# Designing a nanobody against a Pseudonocardiaceae regulatory protein

The target was a regulatory protein from Pseudonocardiaceae, or possibly a single domain of it. The site in question was a surface formed by several β-strands and the loops beside them.

Target sequence: MATIKVDITGTRYTVGAAPRPKNDMDGRQRTDRQTGTPLFTTQLVKVDAEGAEILTITTPGAPQVEQGAEVRPVGLVAIPWQQGQRAGVAFKADRIEPAHAQASKAS

Starting nanobody (VHH) sequence: EVQLVESGGGLVQPGGSLTLSCAASGFTISFNLLAWYRQAPGKKRELVAFILDDGFARYMDSVKGRFTISRDNAKNSVYLQMNSLRAEDTAVYYCAATNLQTQRRSWGQGTLVTVSS

Predicted complex (target, then binder):
Amino acid sequence: MATIKVDITGTRYTVGAAPRPKNDMDGRQRTDRQTGTPLFTTQLVKVDAEGAEILTITTPGAPQVEQGAEVRPVGLVAIPWQQGQRAGVAFKADRIEPAHAQASKAS
Amino acid sequence: EVQLVESGGGLVQPGGSLTLSCAASGFTISFNLLAWYRQAPGKKRELVAFILDDGFARYMDSVKGRFTISRDNAKNSVYLQMNSLRAEDTAVYYCAATNLQTQRRSWGQGTLVTVSS
């Protein structure tokens, strides 16, 4: 499966819903296969010149962010998937951090 | 049948006010991001404002301080209060609903707002 780096330049992200455990069908929290770190999903509202979209982003560990915070997803990638006739895109990031406080160097 | 129907558009003088309404049918707006977009002649459609299911709202810079988005889940409706209107606000205004669980988006057919002296 191709992993596609996402350029976040010119895009603003606002937390739409606080981070939640990423659960399987049985309600058990999924973990990163390599590290065992619990996975979380965070709903972001992505806003750019084209409009507002919802992105649900998986991270290892829970980002320390609340609804309404402007944030920056670090290491954001898109992972296209297909199961039979169904297709979609999964998103993951290394972390999600506040856009205005304690921000890393822009790059 | 899922529908969004805008109303309240019309001709208004610069500096005037107008309230747009958007009524949803065939689904409840309770678990939706609701938004207003606009498209001026010859231009791309642009986001104006959005509002989440709990009332959290954001505005594009061009309308911040002049426009207010609101929702009334009991009436299954979303509104846009437009104040201090300018000629550049002239556009067809569309409401949109994005289901927060499925991410599917539905559009209305639009209502024309003309700001002219």
């Amino acid at each position: 499966m191709a992993t596609i780096k996402v350029d976040i330049t010119g895009t603003r992200y606002t937390v739409g819903a606080a981070p939640r455990p990423k659960n399987d069908m049985d309600g058990r929290q999924r973990t990163d296969r390599q590290t065992g770190t619990p996975l979380f999903t965070t709903q972001l509202v992505k806003v750019d010149a084209e409009g507002a979209e919802i992105l649900t982003i998986t991270t290892p560990g829970a980002p320390q962010v609340e609804q309404g915070a402007e944030v920056r997803p670090v290491g954001l990638v898109a992972i296209p998937w297909q199961q039979g006739q169904r297709a979609g895109v999964a998103f993951k990031a290394d972390r999600i951090e506040p856009a205005h406080a304690q921000a890393s160097k822009a790059s | 049948e899922v529908q969004l129907v805008e109303s309240g558009g019309g001709l208004v003088q610069p500096g005037g006010s107008l309230t747009l309404s958007c009524a949803a049918s065939g689904f409840t707006i309770s678990f939706n991001l609701l938004a207003w977009y606009r498209q001026a002649p010859g231009k791309k459609r642009e986001l104006v404002a959005f509002i989440l299911d709990d009332g959290f709202a954001r505005y594009m810079d061009s309308v911040k301080g002049r426009f207010t988005i609101s929702r009334d889940n009991a009436k299954n409706s979303v509104y846009l209060q437009m104040n201090s209107l300018r000629a550049e606000d002239t556009a067809v205004y569309y409401c949109a609903a994005t289901n927060l669980q499925t991410q599917r988006r539905s559009w209305g057919q639009g209502t024309l707002v003309t700001v002219s002296s």

All structures and binding outcomes here were predicted by computer, not measured. Numbering is sequential along each chain and follows no antibody scheme. Substitutions were always in the nanobody, and each variant was built on the best design so far and compared with it.

## CDR2 and the surface opposite it

The first variant carried F50->L in CDR2. The starting design had no reliable placement on the target, so no contacts could be assigned to F50. Predicted binding was reduced. The leucine variant could not be placed with confidence either, which left no structural explanation, and F50 stayed.

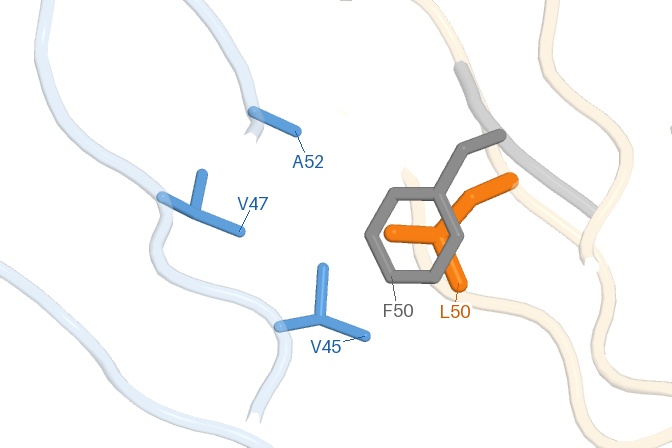
F50->L, with the old side chain in gray, the new one in orange and target residues V45, V47 and A52 in blue. Here and below, any dashes link polar atoms that lie close in one sampled model; some don't hold up in repeat predictions, and the text doesn't count them.

Next came D54->N, also in CDR2, where the partners of the aspartate were likewise unknown. This greatly improved predicted binding. The nanobody now had a well-defined position, with N54 lying against target Q67 and hydrogen bonding to it. Asparagine is about the size of aspartate, but it is neutral and can donate hydrogen bonds as well as accept them. It probably paired with the glutamine without the cost of partly burying a charge. This variant became the best design so far.

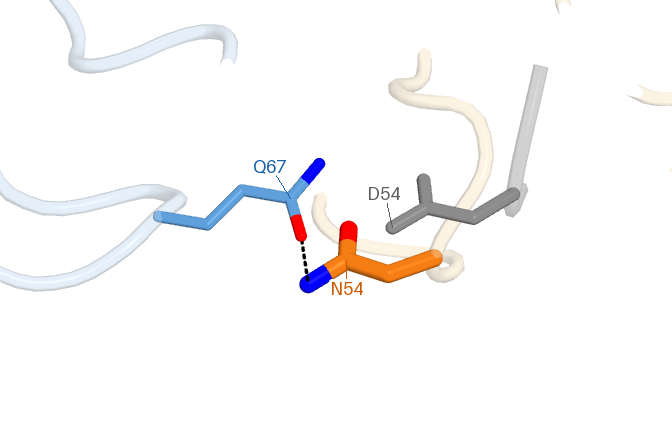
D54->N, shown with target Q67.

In that complex, the nanobody's F50 rested on target T14, V45 and V47, and F50->Y added a hydroxyl to its ring. The result was reduced predicted binding. Y50 kept the valine contacts and hydrogen bonded to T14, but its packing against T14 was gone, as was that of nanobody T98 against target I54. The hydroxyl may have shifted the fit on this largely nonpolar patch, costing more than the new bond repaid. F50 was retained.

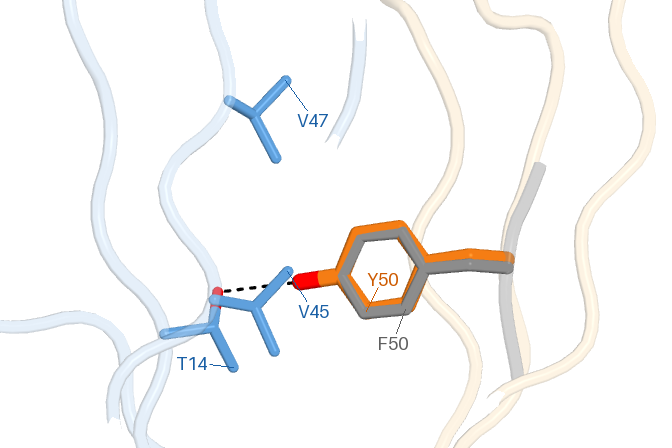
F50->Y beside target T14, V45 and V47.

## Across the three CDRs

D53->T/L100->F changed CDR2 and CDR3 together. D53 had hydrogen bonded to target Q67, while L100 had engaged target Q43 only through a backbone hydrogen bond. Predicted binding improved, and both substitutions joined N54 in the best design so far. T53 preserved the bond to Q67. F100 preserved the backbone bond and also laid its ring against target G16, Q43 and I54. Glycine has no side chain, so it leaves room that a flat ring can fill. That packing was a plausible source of the gain, though removing the charge at position 53 could also have contributed.

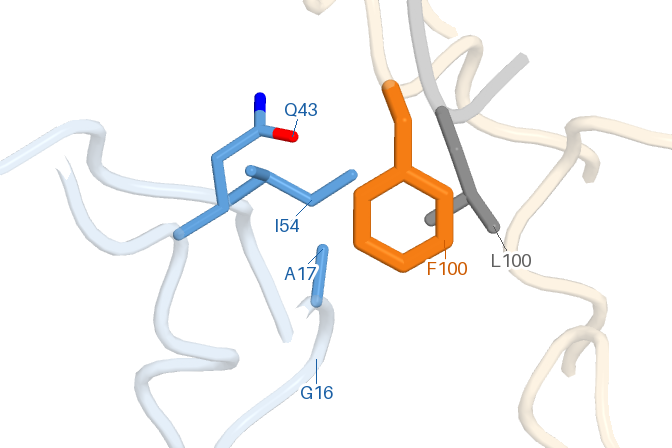
L100->F with target G16, A17, Q43 and I54.

In CDR3, N99->D/Q103->I replaced an asparagine that only grazed target I54 and a glutamine that lay against I54 and hydrogen bonded to target T56. Predicted binding was essentially unchanged. D99 remained marginal, and I103 kept the I54 contact without the hydrogen bond, while nanobody L47 gained contact with target G51. Either the bond to T56 was worth little or the other changes offset its loss. Neither substitution was kept.

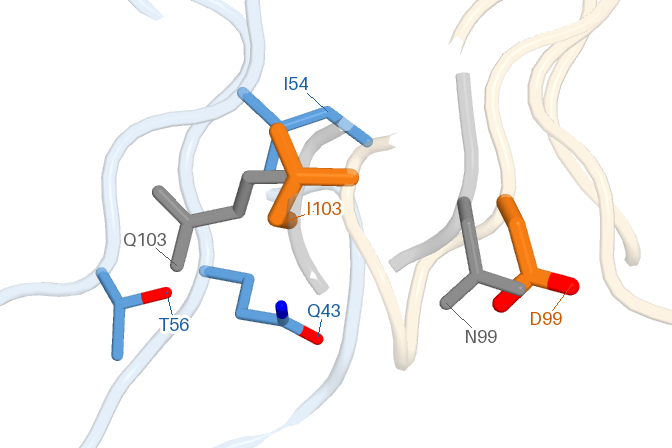
N99->D/Q103->I with target Q43, I54 and T56.

S30->R altered a CDR1 serine that had no consistent contact with the target. It made no appreciable difference to predicted binding and was set aside. The arginine found no lasting partner despite its length, presumably because this position lay outside the interface.

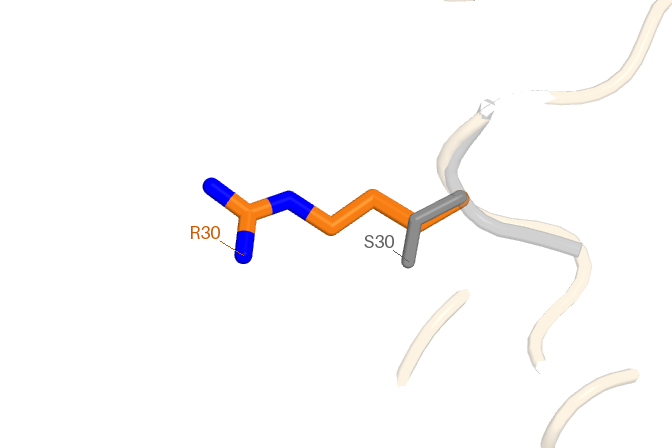
S30->R, with no target residue close enough to be drawn.

A57->G removed a CDR2 methyl group that had made no regular contact with the target. Predicted binding stayed about level. The glycine made no contact either, but neighboring R58 formed a salt bridge with target E70 and also approached the like charge of target R12. Attraction and repulsion may have roughly cancelled. A57 remained.

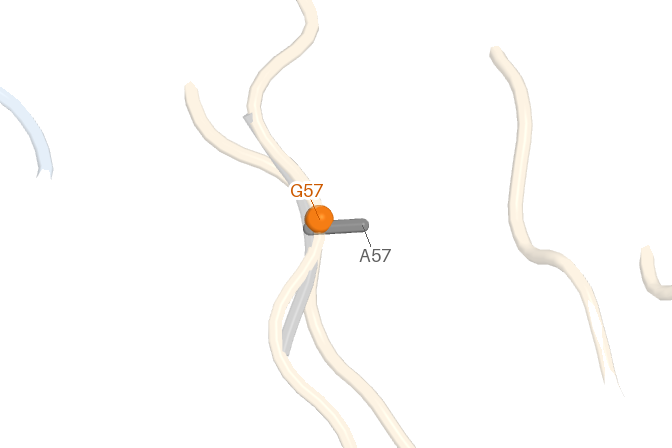
A57->G, with no target residue near enough to appear.

F50->Y/R105->L paired the earlier tyrosine with a CDR3 substitution. F50 had covered target T14, V45 and V47, whereas R105 had only brushed target A52 and E53. Predicted binding was sharply reduced, and the pair was dropped. The variant had no dependable docked position from which to read contacts. The tyrosine probably contributed, since it had been unfavorable alone, but the larger loss could have involved L105 or the changed background.

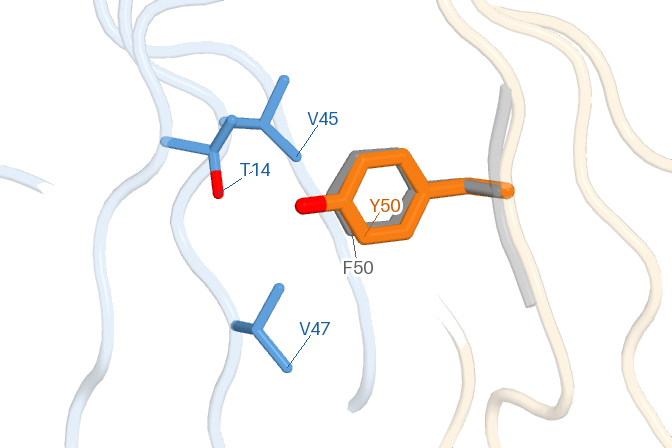
F50->Y with target T14, V45 and V47, the variant superimposed on the earlier design's pose.

## CDR3 around target G16, Q43 and I54

F100->S put a small polar side chain in place of the ring lying against target G16, Q43 and I54. A large reduction in predicted binding followed. S100 held only the backbone hydrogen bond to Q43, and nanobody L33 also lost its contact with I54. The ring therefore seemed to matter both for its own packing and for supporting the packing nearby. The serine was discarded.

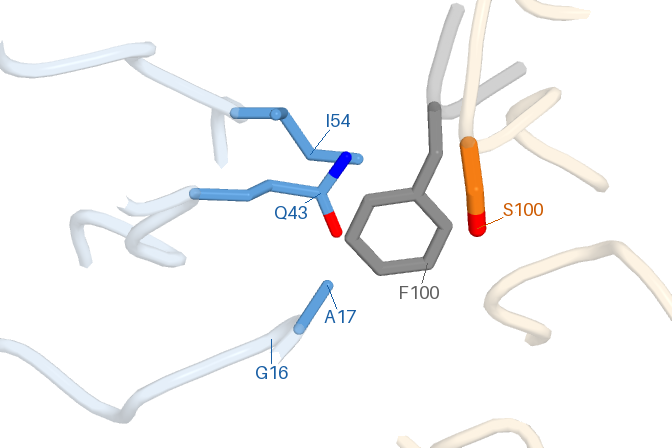
F100->S, shown with target G16, A17, Q43 and I54.

F100->T exchanged the same ring for a short, branched side chain. Predicted binding was reduced, though less severely than with serine. T100 kept the backbone bond and still reached target I54, but no longer packed against G16 or Q43. Its extra methyl group probably recovered part of the nonpolar contact. F100 stayed.

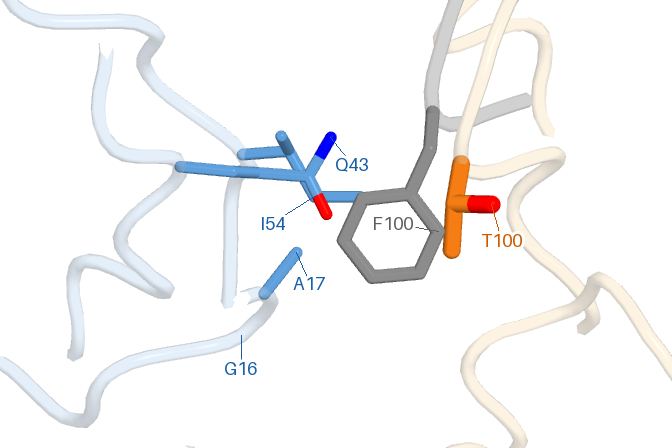
F100->T beside target G16, A17, Q43 and I54.

One position earlier, N99->Y introduced a ring where the asparagine had just skimmed target I54. There was no real change in predicted binding, and the substitution was not adopted. Y99 touched I54 just as lightly, which suggested that this position did not direct its side chain into the interface.

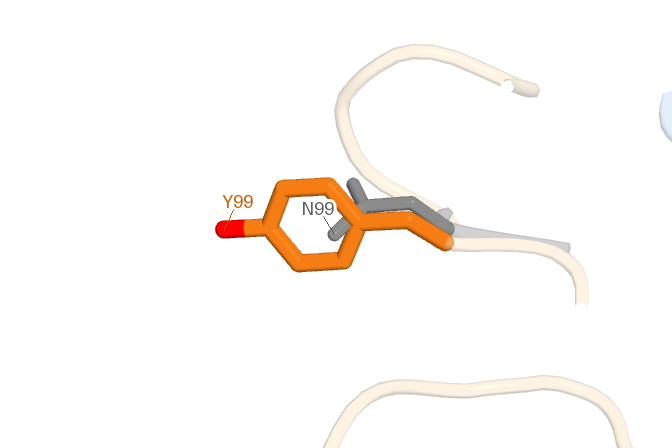
N99->Y, with no target residue within drawing range.

F100->Y added a hydroxyl to the ring that covered target G16, Q43 and I54. Predicted binding held steady. Y100 preserved those contacts and the backbone bond, reached target A17, and hydrogen bonded to the backbone of G16. The new interactions may only have repaid the cost of taking the hydroxyl out of water. Tyrosine was thus tolerated here, unlike at position 50, but the best design so far kept phenylalanine.

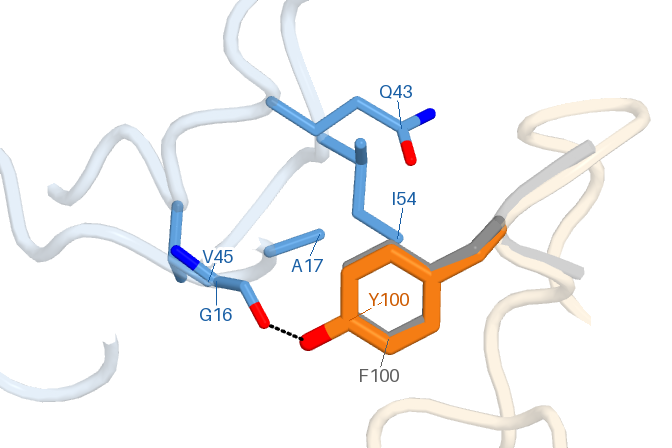
F100->Y among target G16, A17, Q43, V45 and I54.

With F100->Q, a flexible polar side chain took the ring's place over target G16, Q43 and I54. This strongly reduced predicted binding and was not carried forward. Q100 added a hydrogen bond to Q43 alongside the backbone bond, but the ring's packing vanished. Elsewhere, nanobody L47 traded target V47 for G51, and F50 lost contact with target T14. Taken together, the variants at position 100 suggested that covering this surface with a ring mattered more than adding hydrogen bonds.

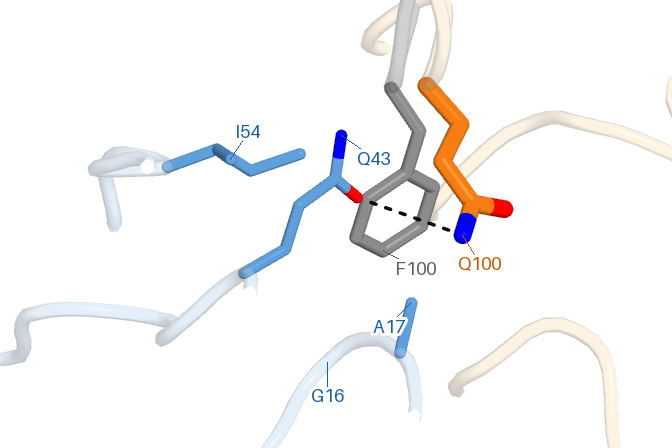
F100->Q with target G16, A17, Q43 and I54.

## The target's valines and the surrounding loops

F50->H/R105->M replaced the phenylalanine seated on target T14, V45 and V47, along with the arginine at the fringe of target A52 and E53. Predicted binding was greatly reduced, and neither substitution was kept. H50 made only glancing contact with V47, and nanobody M60 came away from that valine. New contacts, from M105 to target G51 and from F100 to target V45, did not compensate. The smaller, more polar histidine was the likelier cause, although it was never tried alone.

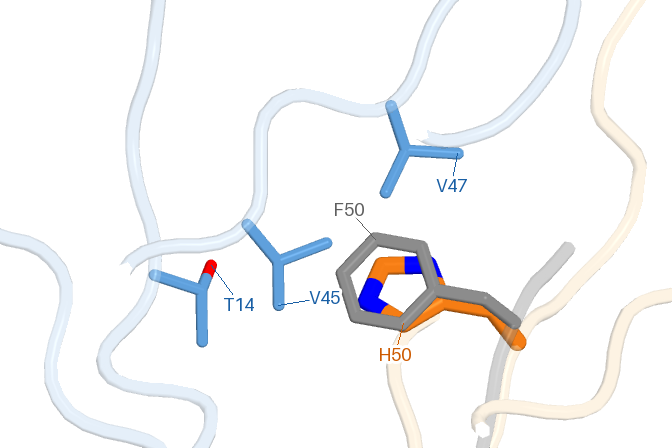
F50->H, shown with target T14, V45 and V47.

R105->E reversed the charge of the residue that lightly touched target A52 and E53. Predicted binding came out about the same, so R105 stayed. E105 retained only a slight contact with A52. An important attraction between the arginine and E53 should have made this reversal costly, so the charge here probably counted for little.

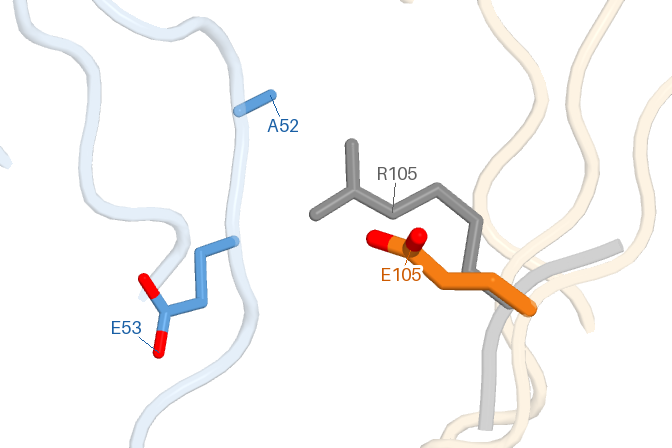
R105->E beside target A52 and E53.

Back in CDR2, F56->I replaced a ring that leaned on target G68. The swap left predicted binding effectively unchanged and was not taken up. I56 met the same glycine, and nanobody L47 picked up contact with target G51. A branched nonpolar side chain apparently served this loop as well as an aromatic one.

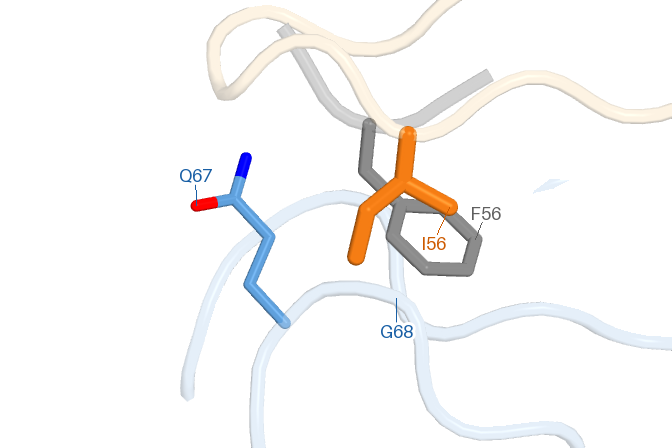
F56->I with target Q67 and G68.

N99->D/Q101->A changed two CDR3 amides, of which N99 scarcely reached target I54 and Q101 had no persistent partner. No clear shift in predicted binding resulted. D99 still only grazed I54, and A101 had no stable contact, consistent with both side chains contributing little to the interface. The original residues were retained.

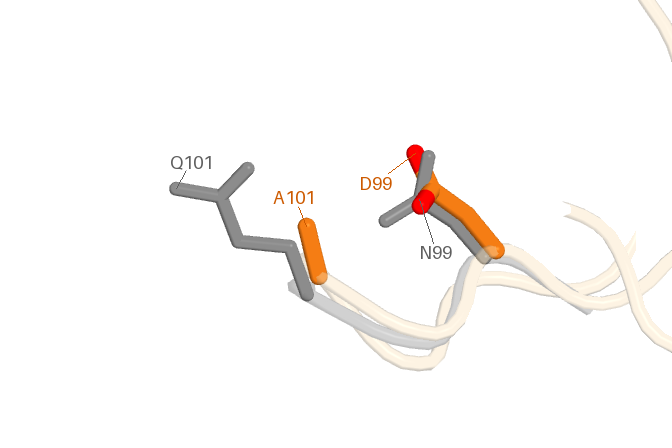
N99->D/Q101->A, with no target residue close enough to be shown.

## CDR1 opposite target V45 and I54

L33->G removed a CDR1 side chain that nestled against target V45 and I54. Predicted binding was heavily reduced, and the nanobody could no longer be placed reliably. Although there were no new contacts to inspect, glycine would be expected to leave a gap over these nonpolar residues and might also loosen the backbone. L33 was kept.

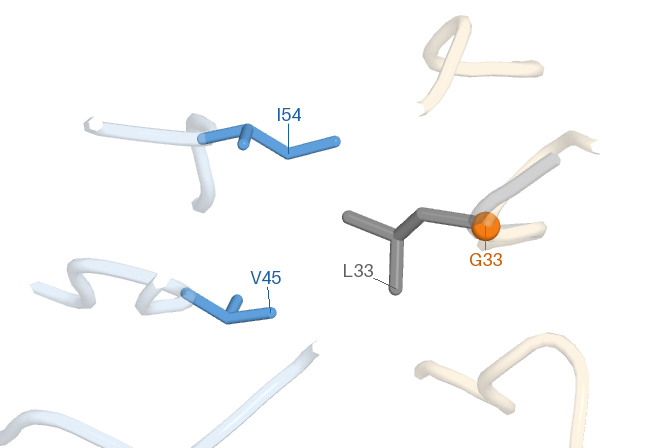
L33->G with target V45 and I54, the variant overlaid on the earlier design's pose.

L33->E put a carboxylate where the leucine had met target V45 and I54. Here too the reduction in predicted binding was large, with no trustworthy complex, and the variant was dropped. Glutamate supplied bulk, but valine and isoleucine side chains offer nothing to stabilize a buried charge. Together with the glycine result, this suggested that position 33 needed both size and nonpolar character.

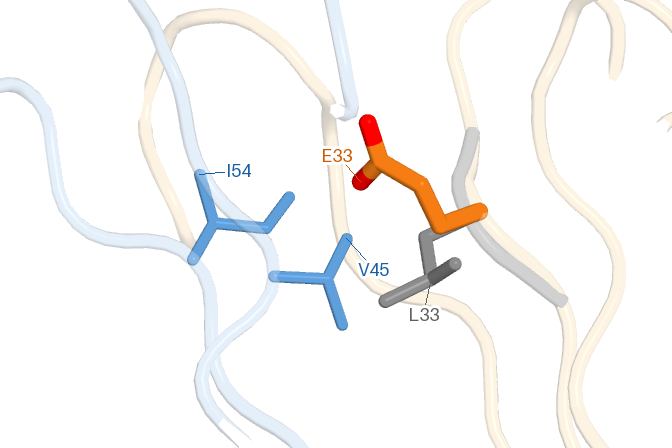
L33->E with target V45 and I54, the variant laid onto the earlier design's pose.

## The interface as a whole

The best design overall was D53->T/D54->N/L100->F, which had a confidently modelled interface and greatly improved predicted binding relative to the start.

Final sequence: EVQLVESGGGLVQPGGSLTLSCAASGFTISFNLLAWYRQAPGKKRELVAFILTNGFARYMDSVKGRFTISRDNAKNSVYLQMNSLRAEDTAVYYCAATNFQTQRRSWGQGTLVTVSS

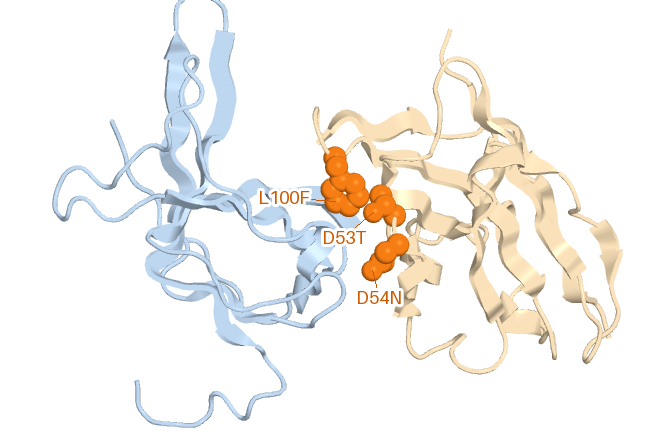
The whole final complex, with the target in pale blue, the nanobody in pale orange and the side chains that differ from the start as orange spheres.

Several nanobody residues that were never varied also took part, so their importance remained untested. In the framework, Y37 lay against target G51 and hydrogen bonded to the backbone of A52, K44 formed a salt bridge with target E50, L47 met target V47 and A52, and M60 also met V47. In the CDRs, L52 touched target G16, T98 touched target I54, and R58 hydrogen bonded to target T14 and the backbone of G68.

For this target, the predictions favored nonpolar cover over the strands. That meant leucine at nanobody position 33 against target V45 and I54, phenylalanine at 50 against target T14, V45 and V47, and phenylalanine or tyrosine at 100 over target G16, Q43 and I54. At target Q67 they favored neutral hydrogen-bonding partners, clearly so for asparagine at 54 and less certainly for threonine at 53. Position 56 accepted either phenylalanine or isoleucine, while the substitutions tried at 30, 57, 99, 101, 103 and 105 offered no gain. The predictions argued against aspartate at 54, glycine or a negative charge at 33, smaller or more polar replacements at 50, and polar side chains without a ring at 100, even when such a change brought a new hydrogen bond.